A minibinder against a DUF429 domain-containing protein from Alphaproteobacteria

The binder covered a surface made almost entirely of loops on its target, a DUF429 domain-containing protein from Alphaproteobacteria. One stretch was rich in arginine and glycine, another held prolines, serines and a valine, and a helix between them contributed a lysine. All structures and outcomes described here were computed, and although plausible, none was checked by experiment.

Target sequence: MTDDYKPCFDLFVGIDWSGAKGPRQPGLSVFAAGPGQDAPERISPPEGRYWSRQAILDYLRDESAHKSVLAGIDFAFAYPVTDENSIHCGYFPGYTNSPETAHDLWALIDRVNEDRPDFYGGGIWDHPELAAYYNAPGRRRGAAFVSRRRLTEKLAKNVKSPSPTFNCVGPAGVGTGSLAGMRALHQLSALAYIWPFDNSETASRSLHLVEIFPSYYFALAGINAVNGAHGQRENINQALAHFGSAPVCADFQANGPDHDEADALVSAAALRWFAVQPDMWSVPSDARAEGWIFGVKSAKP

Starting binder, 73 residues: SEEEEINKIKEKKLRKALQILLPDYDDDMIEKNLNFMKPYIKAKGNGKYYYKKYKDAGYLPEIIDEVFKLLGK

Here is the predicted structure of the unmutated complex.
Amino acid sequence: MTDDYKPCFDLFVGIDWSGAKGPRQPGLSVFAAGPGQDAPERISPPEGRYWSRQAILDYLRDESAHKSVLAGIDFAFAYPVTDENSIHCGYFPGYTNSPETAHDLWALIDRVNEDRPDFYGGGIWDHPELAAYYNAPGRRRGAAFVSRRRLTEKLAKNVKSPSPTFNCVGPAGVGTGSLAGMRALHQLSALAYIWPFDNSETASRSLHLVEIFPSYYFALAGINAVNGAHGQRENINQALAHFGSAPVCADFQANGPDHDEADALVSAAALRWFAVQPDMWSVPSDARAEGWIFGVKSAKP
Amino acid sequence: SEEEEINKIKEKKLRKALQILLPDYDDDMIEKNLNFMKPYIKAKGNGKYYYKKYKDAGYLPEIIDEVFKLLGK
Repeated sequence: MTDDYKPCFDLFVGIDWSGAKGPRQPGLSVFAAGPGQDAPERISPPEGRYWSRQAILDYLRDESAHKSVLAGIDFAFAYPVTDENSIHCGYFPGYTNSPETAHDLWALIDRVNEDRPDFYGGGIWDHPELAAYYNAPGRRRGAAFVSRRRLTEKLAKNVKSPSPTFNCVGPAGVGTGSLAGMRALHQLSALAYIWPFDNSETASRSLHLVEIFPSYYFALAGINAVNGAHGQRENINQALAHFGSAPVCADFQANGPDHDEADALVSAAALRWFAVQPDMWSVPSDARAEGWIFGVKSAKP
Repeated sequence: SEEEEINKIKEKKLRKALQILLPDYDDDMIEKNLNFMKPYIKAKGNGKYYYKKYKDAGYLPEIIDEVFKLLGK
């Protein structure tokens, strides 16, 4: 039945994500595109200058009440389930209560952080057992931390290498975003179809969520992630053209820390381009536990 | 140039030190951390700025101190 999955969408939403502490984040950005070829457009936060994570979730709820929405969010939706020797070990190897499903993982992350506001996920670094799996800011690396990668990340490496999701330190510190994101996935789990974890029973839901990797999309278009390159209009337009989209207007300038607007913009175009390709929805069985980066082609067994 | 060659030597030393200080990091992680820190190789002064930058990124002070020591800062 997975080979017949051919969703249709009215709206494609690219979301650049941040797991930083605090209610409003300059690094959050939302761009949306309708069907067709028009360049994705900026969606302004409902209050003030910056989005909150809750406001993004509210936007997705509101849009999906009236439209079929495909939304991509730039964080790893789950953890590897194999060790560095490709042997199955689960999300938290050696932890007796390690979750067996992604939904149970998201619930665990939310529960451990229940007293942290704004979807912040750093409470897990204070957990007496789970902290051992993380490389956390301002702390010694956990005794169980290793640089494990999901299958989708190993495949993406041929184009653009993603950072390991248990790392929360330095420029490769993507894990903090994933922790906040998993709390968001938990909140949305009754409303959304979260690909590729959910089965056909929920595939009719009007909100579909996928994991995106903007640097990978730029790399597919021939744009290397050098300092400032993603934010340049000519490079944005080159990426848009690769994904079948019209250019941004001549006076467009991407604003935001670390190219967040360009990433969200190009990701919305990439979502629209990938969504019509049936092969992009086909994933190996491990993806039901680990997740999958939308746009990374699966290797056939 | 002599300055360019000195900077390349310092970059190689920094890469090696990061591999030792961060032994659980794979090669891709080491390169990302190196690229994040290597602008300080060329900086003249600004030690307070770079210390804060690395602390805010989550590095332990002992790692920052070893990097500064290696770079003669």

The binder met this surface with the loop around its Asp24, the second helix that follows, and a region running from the end of its third helix into the fourth. Each variant was built on the running best, initially the starting design, and compared with it.

The Glu62Asn variant was predicted to bind less strongly than the running best. Glu62, in the binder's fourth helix, had formed a salt bridge with target Arg140. Asparagine is shorter and uncharged, and it found no lasting partner, so the missing charge pair was the likely cost. The swap was dropped.

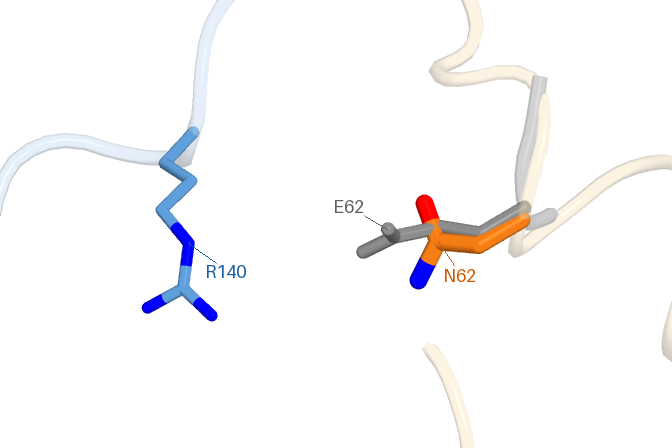
Glu62Asn beside target Arg140, with the old side chain in gray, the new one in orange and target residues in blue. Each close-up shows one of several predicted models, with close polar atoms joined by dashes; the description keeps to bonds found in a majority of the models.

The computed binding call for Tyr59Phe was no change. Binder Tyr59, in the loop after the third helix, rested against target Val169 and Gly170, and phenylalanine did the same. This suggested that the ring made the contact and the hydroxyl added little. Tyrosine stayed in the running best.

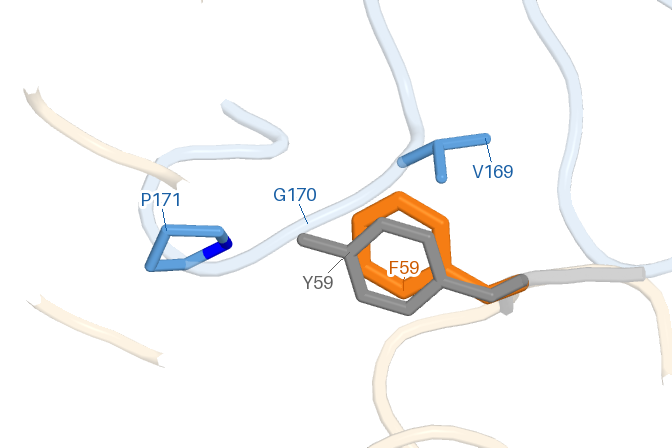
Tyr59Phe with target Val169, Gly170 and Pro171.

The Phe36Ala swap hurt predicted binding. Phe36, in the binder's second helix, lay against target Pro171, a favorable pairing of aromatic and proline rings. Alanine still reached the proline, but offers far less surface. Binder Lys32 also lost its hydrogen bond to target Ser163 and came to rest on Ala172. Phenylalanine was retained.

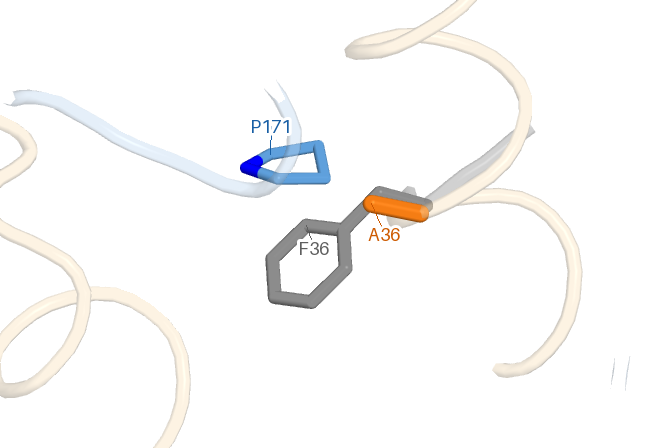
Phe36Ala next to target Pro171.

For Tyr59Asp, the prediction was greatly reduced binding. The variant could not be placed reliably on the target, so its contacts were unknown. Aspartate replaced the ring that had covered target Val169 and Gly170 with a short, charged group, which would probably be costly to bury against a nonpolar patch. It was discarded.

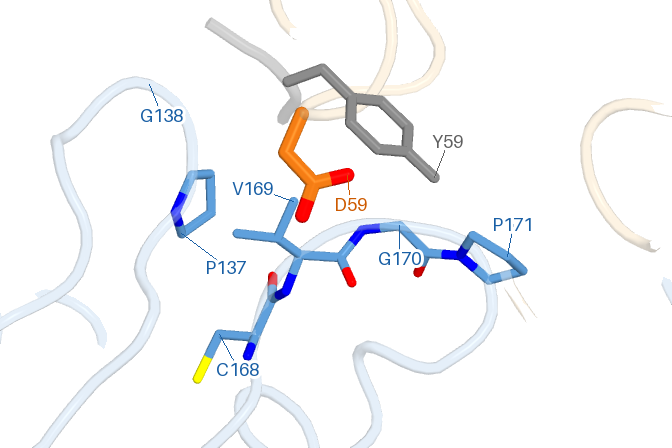
Tyr59Asp laid onto the earlier design's pose, with target Pro137, Gly138 and Cys168 through Pro171.

In the model, the Phe36Met variant bound much less strongly than the running best. Methionine still touched target Pro171, but the binder shifted. Its Asp24 lost a backbone hydrogen bond to target Ser147, and its Met29 left Asn167 and picked up Ala172. Together with the alanine result, this suggested that a rigid ring seated the helix in a way that other hydrophobic side chains did not. The swap was set aside.

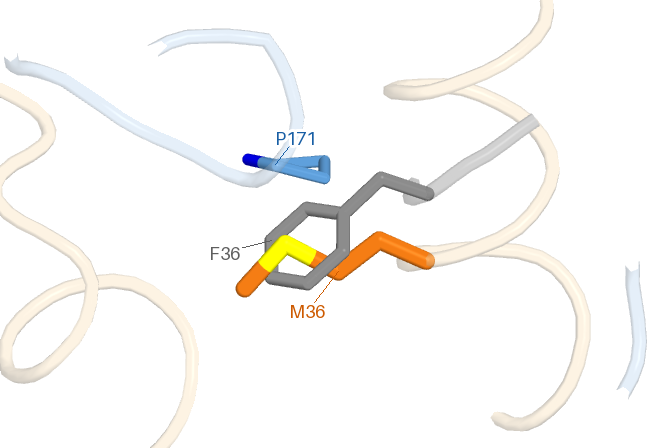
Phe36Met next to target Pro171.

The predicted call for Met29Gln + Leu60Pro was a loss. In the binder's second helix, Met29 had packed against target Pro164 and Asn167. Glutamine kept Pro164 and exchanged the Asn167 contact for a hydrogen bond to Ser147. Binder loop residue Leu60 had lain along target Gly138, Arg139 and Arg140, whereas proline only grazed Arg139. Binder Tyr59 gained contact with Pro171, and Asp24 lost its backbone bond to Ser147. Reduced nonpolar packing was a plausible cause, but the loss could not be assigned to either swap. Neither was kept.

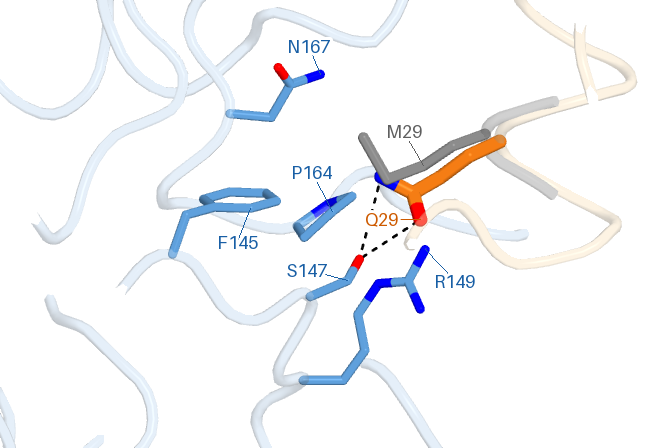
Met29Gln with target Phe145, Ser147, Arg149, Pro164 and Asn167.

The Asp28Tyr swap weakened predicted binding. Asp28, early in the binder's second helix, had made a salt bridge with target Lys157 and a hydrogen bond with Ser161. Tyrosine leaned on Ser161 and bonded to its backbone, but could not replace the charge pair. Its bulk may also have disturbed the surroundings, since binder Lys32 lost its bonds to target Ser161 and Ser163, and Asp24 its backbone bond to Ser147. Aspartate remained.

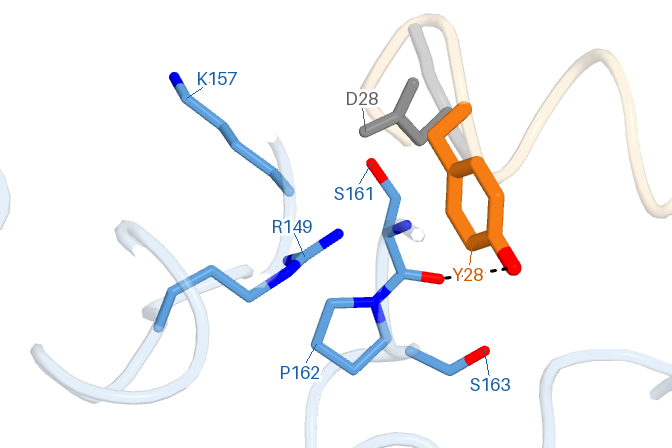
Asp28Tyr with target Arg149, Lys157, Ser161, Pro162 and Ser163.

Gly58Ile came out with sharply reduced predicted binding. Gly58, just past the binder's third helix, had formed a backbone-to-backbone hydrogen bond with target Gly138, and the variant had no dependable bound position. Glycine allows close approach and backbone angles that a branched residue resists, so crowding or a distorted loop could have been responsible. The swap was rejected.

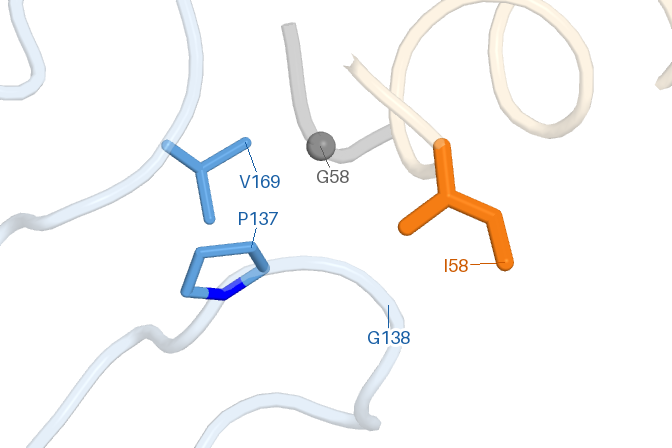
Gly58Ile laid onto the earlier design's pose, with target Pro137, Gly138 and Val169.

The Met29Leu + Lys32Glu variant was expected to bind more strongly than the running best. Leucine preserved methionine's packing against target Pro164 and Asn167 with a less flexible side chain. One helical turn along, glutamate gave up lysine's bond to the Ser161 backbone, kept a hydrogen bond to Ser163 and added contact with Pro171. Binder Tyr25 also settled against target Arg141. Replacing a positive charge with a negative one may have suited this basic surface, although no new salt bridge appeared and the two swaps were not separated. Both were carried forward as the new running best.

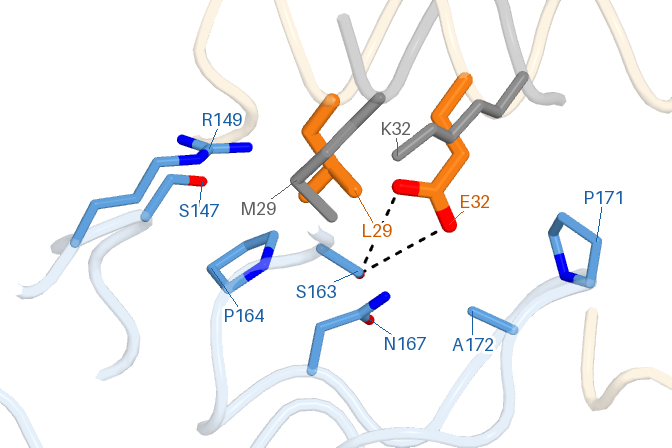
Met29Leu + Lys32Glu with target Ser147, Arg149, Ser163, Pro164, Asn167, Pro171 and Ala172.

The modelled binding call for Asn33Thr was a large loss. Binder Asn33 had touched target Pro171 in the starting design, but had no persistent contact in the running best, and neither did threonine. The changes lay elsewhere. Binder Leu29 lost target Asn167, and Ala57 lost both its packing and its backbone bond with Gly170. Binder Leu22 and Asp24 gained packing on Arg141, and Glu32 on Ala172. Threonine branches next to the backbone and may have unsettled the second helix, but direct contacts did not explain the result. Asparagine stayed.

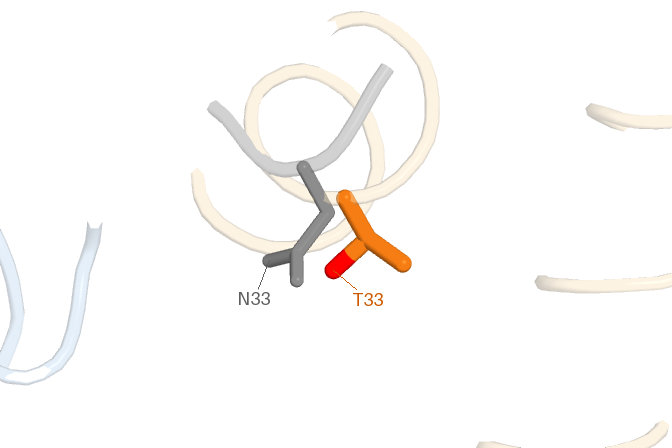
Close-up of Asn33Thr, with no target residue near enough to be drawn.

The Tyr59Phe swap, now made alongside Leu29 and Glu32, helped predicted binding. As before, either ring lay against target Val169 and Gly170. Removing the hydroxyl might suit a nonpolar patch, but the contacts did not show why the swap was neutral earlier and favorable here. Its value apparently depended on the rest of the binder. Phe59 joined the running best.

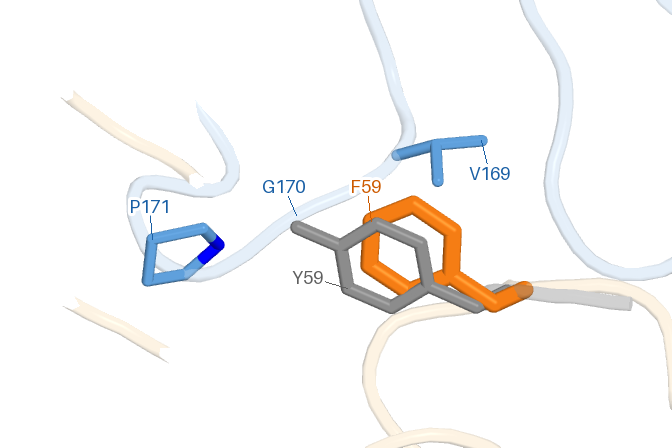
Tyr59Phe with target Val169, Gly170 and Pro171.

For Gly58Phe + Leu60Phe, the prediction was far weaker binding. No trustworthy complex emerged to show what became of the binder's Gly58 backbone bond to target Gly138, or of Leu60's packing along Gly138 to Arg140. The result resembled Gly58Ile and fitted a lack of room at position 58, although Leu60Phe could also have contributed. Both swaps were dropped.

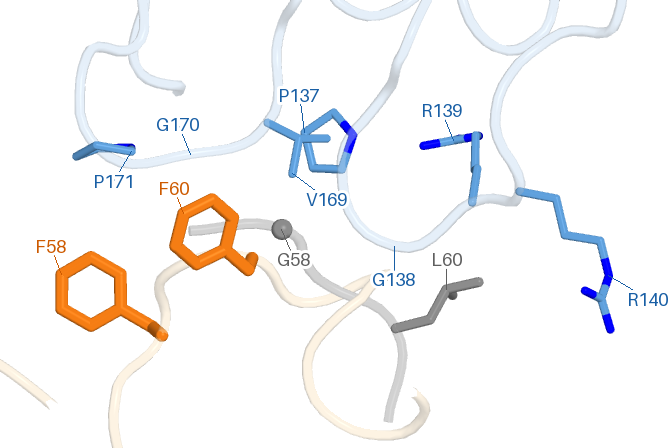
Gly58Phe + Leu60Phe laid onto the earlier design's pose, with target Pro137 through Arg140 and Val169 through Pro171.

The Leu29Ile variant was predicted to bind much less strongly than the running best. Isoleucine kept target Pro164 but touched Ala172 instead of Asn167. Binder Tyr25 gained a hydrogen bond to Asn167, and Glu32 gained contact with Ala172. However, binder Asp24 and Asp26 both lost their backbone bonds to target Ser147, and Asp24 left Phe145. Leucine and isoleucine are isomers, so shape was the likely cause: branching closer to the backbone may have moved the helix and the loop before it. Leucine was retained.

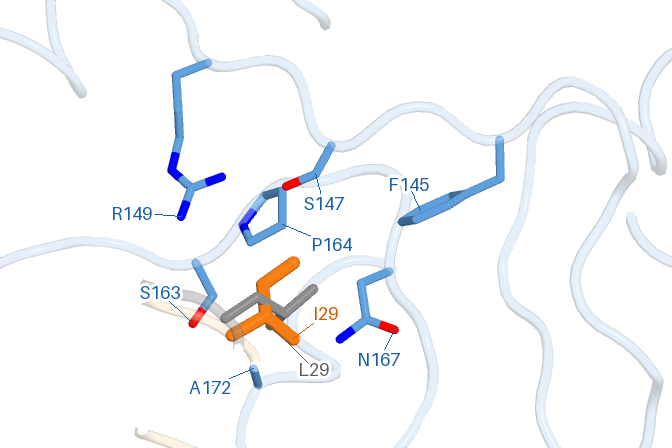
Leu29Ile with target Phe145, Ser147, Arg149, Ser163, Pro164, Asn167 and Ala172.

The computed binding call for Asp24Arg was a gain. In the binder's loop, Asp24 had formed a salt bridge with target Arg141, touched Phe145 and bonded through its backbone to Ser147. Arginine put a like charge near Arg141, yet packed against it and Val146, and hydrogen bonded to the backbones of Gly142, Ala143 and Phe145. Backbone bonding to Ser147 continued, and binder Pro23 gained contact with Arg141. A guanidinium group can donate to several backbone carbonyls at once, which probably outweighed the lost salt bridge and the repulsion. The swap was kept.

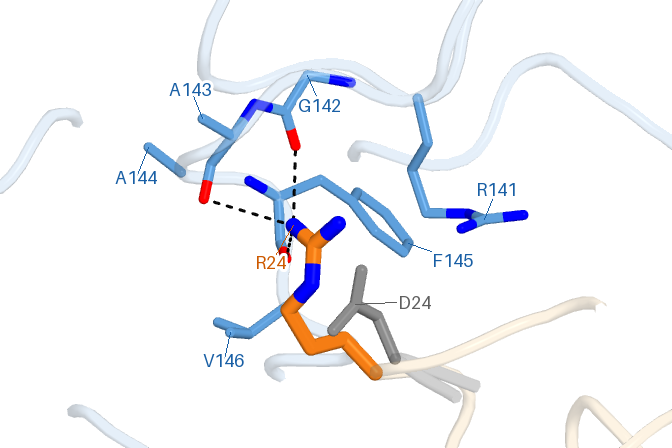
Asp24Arg with target Arg141, Gly142, Ala143, Ala144, Phe145 and Val146.

The best design overall carried Asp24Arg + Met29Leu + Lys32Glu + Tyr59Phe. It was predicted to bind far better than the starting design, and its interface was modelled with confidence.

Final binder sequence: SEEEEINKIKEKKLRKALQILLPRYDDDLIEENLNFMKPYIKAKGNGKYYYKKYKDAGFLPEIIDEVFKLLGK

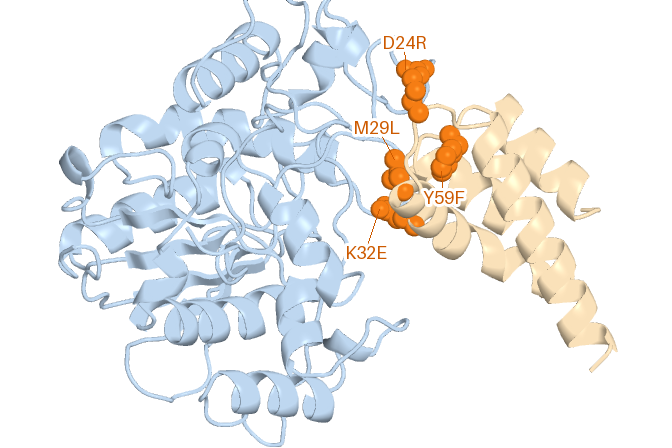
The whole final complex, with the target in pale blue, the binder in pale orange and side chains that differ from the start as orange spheres.

For this target, the predictions favored a long hydrogen bond donor, arginine, at binder position 24, reaching the target backbone from Gly142 to Phe145. Binder Tyr25 against target Asn135, Arg141 and Phe145, and Asp26 against Ser147 and Arg149, completed that loop's contacts, though neither was varied. In the second helix, the predictions favored aspartate at 28 for target Lys157, Leu29 and Glu32 as a pair for the region from Ser163 to Pro171, asparagine at 33, and an aromatic ring at 36 over Pro171. Further along, they favored backbone bonds from binder Ala57 and Gly58 to target Gly170 and Gly138, phenylalanine at 59 over Val169, and leucine at 60 along Gly138 to Arg140. Glutamate was preferred to asparagine at 62, although its salt bridge was not among the final design's contacts.

The predictions argued against bulk at binder position 58, a negative charge at 59, replacing the ring at 36 or the acid at 28, and side chains that branch next to the backbone at 29 or 33. Several disfavored variants also lost backbone bonding to target Ser147, making it a contact worth preserving.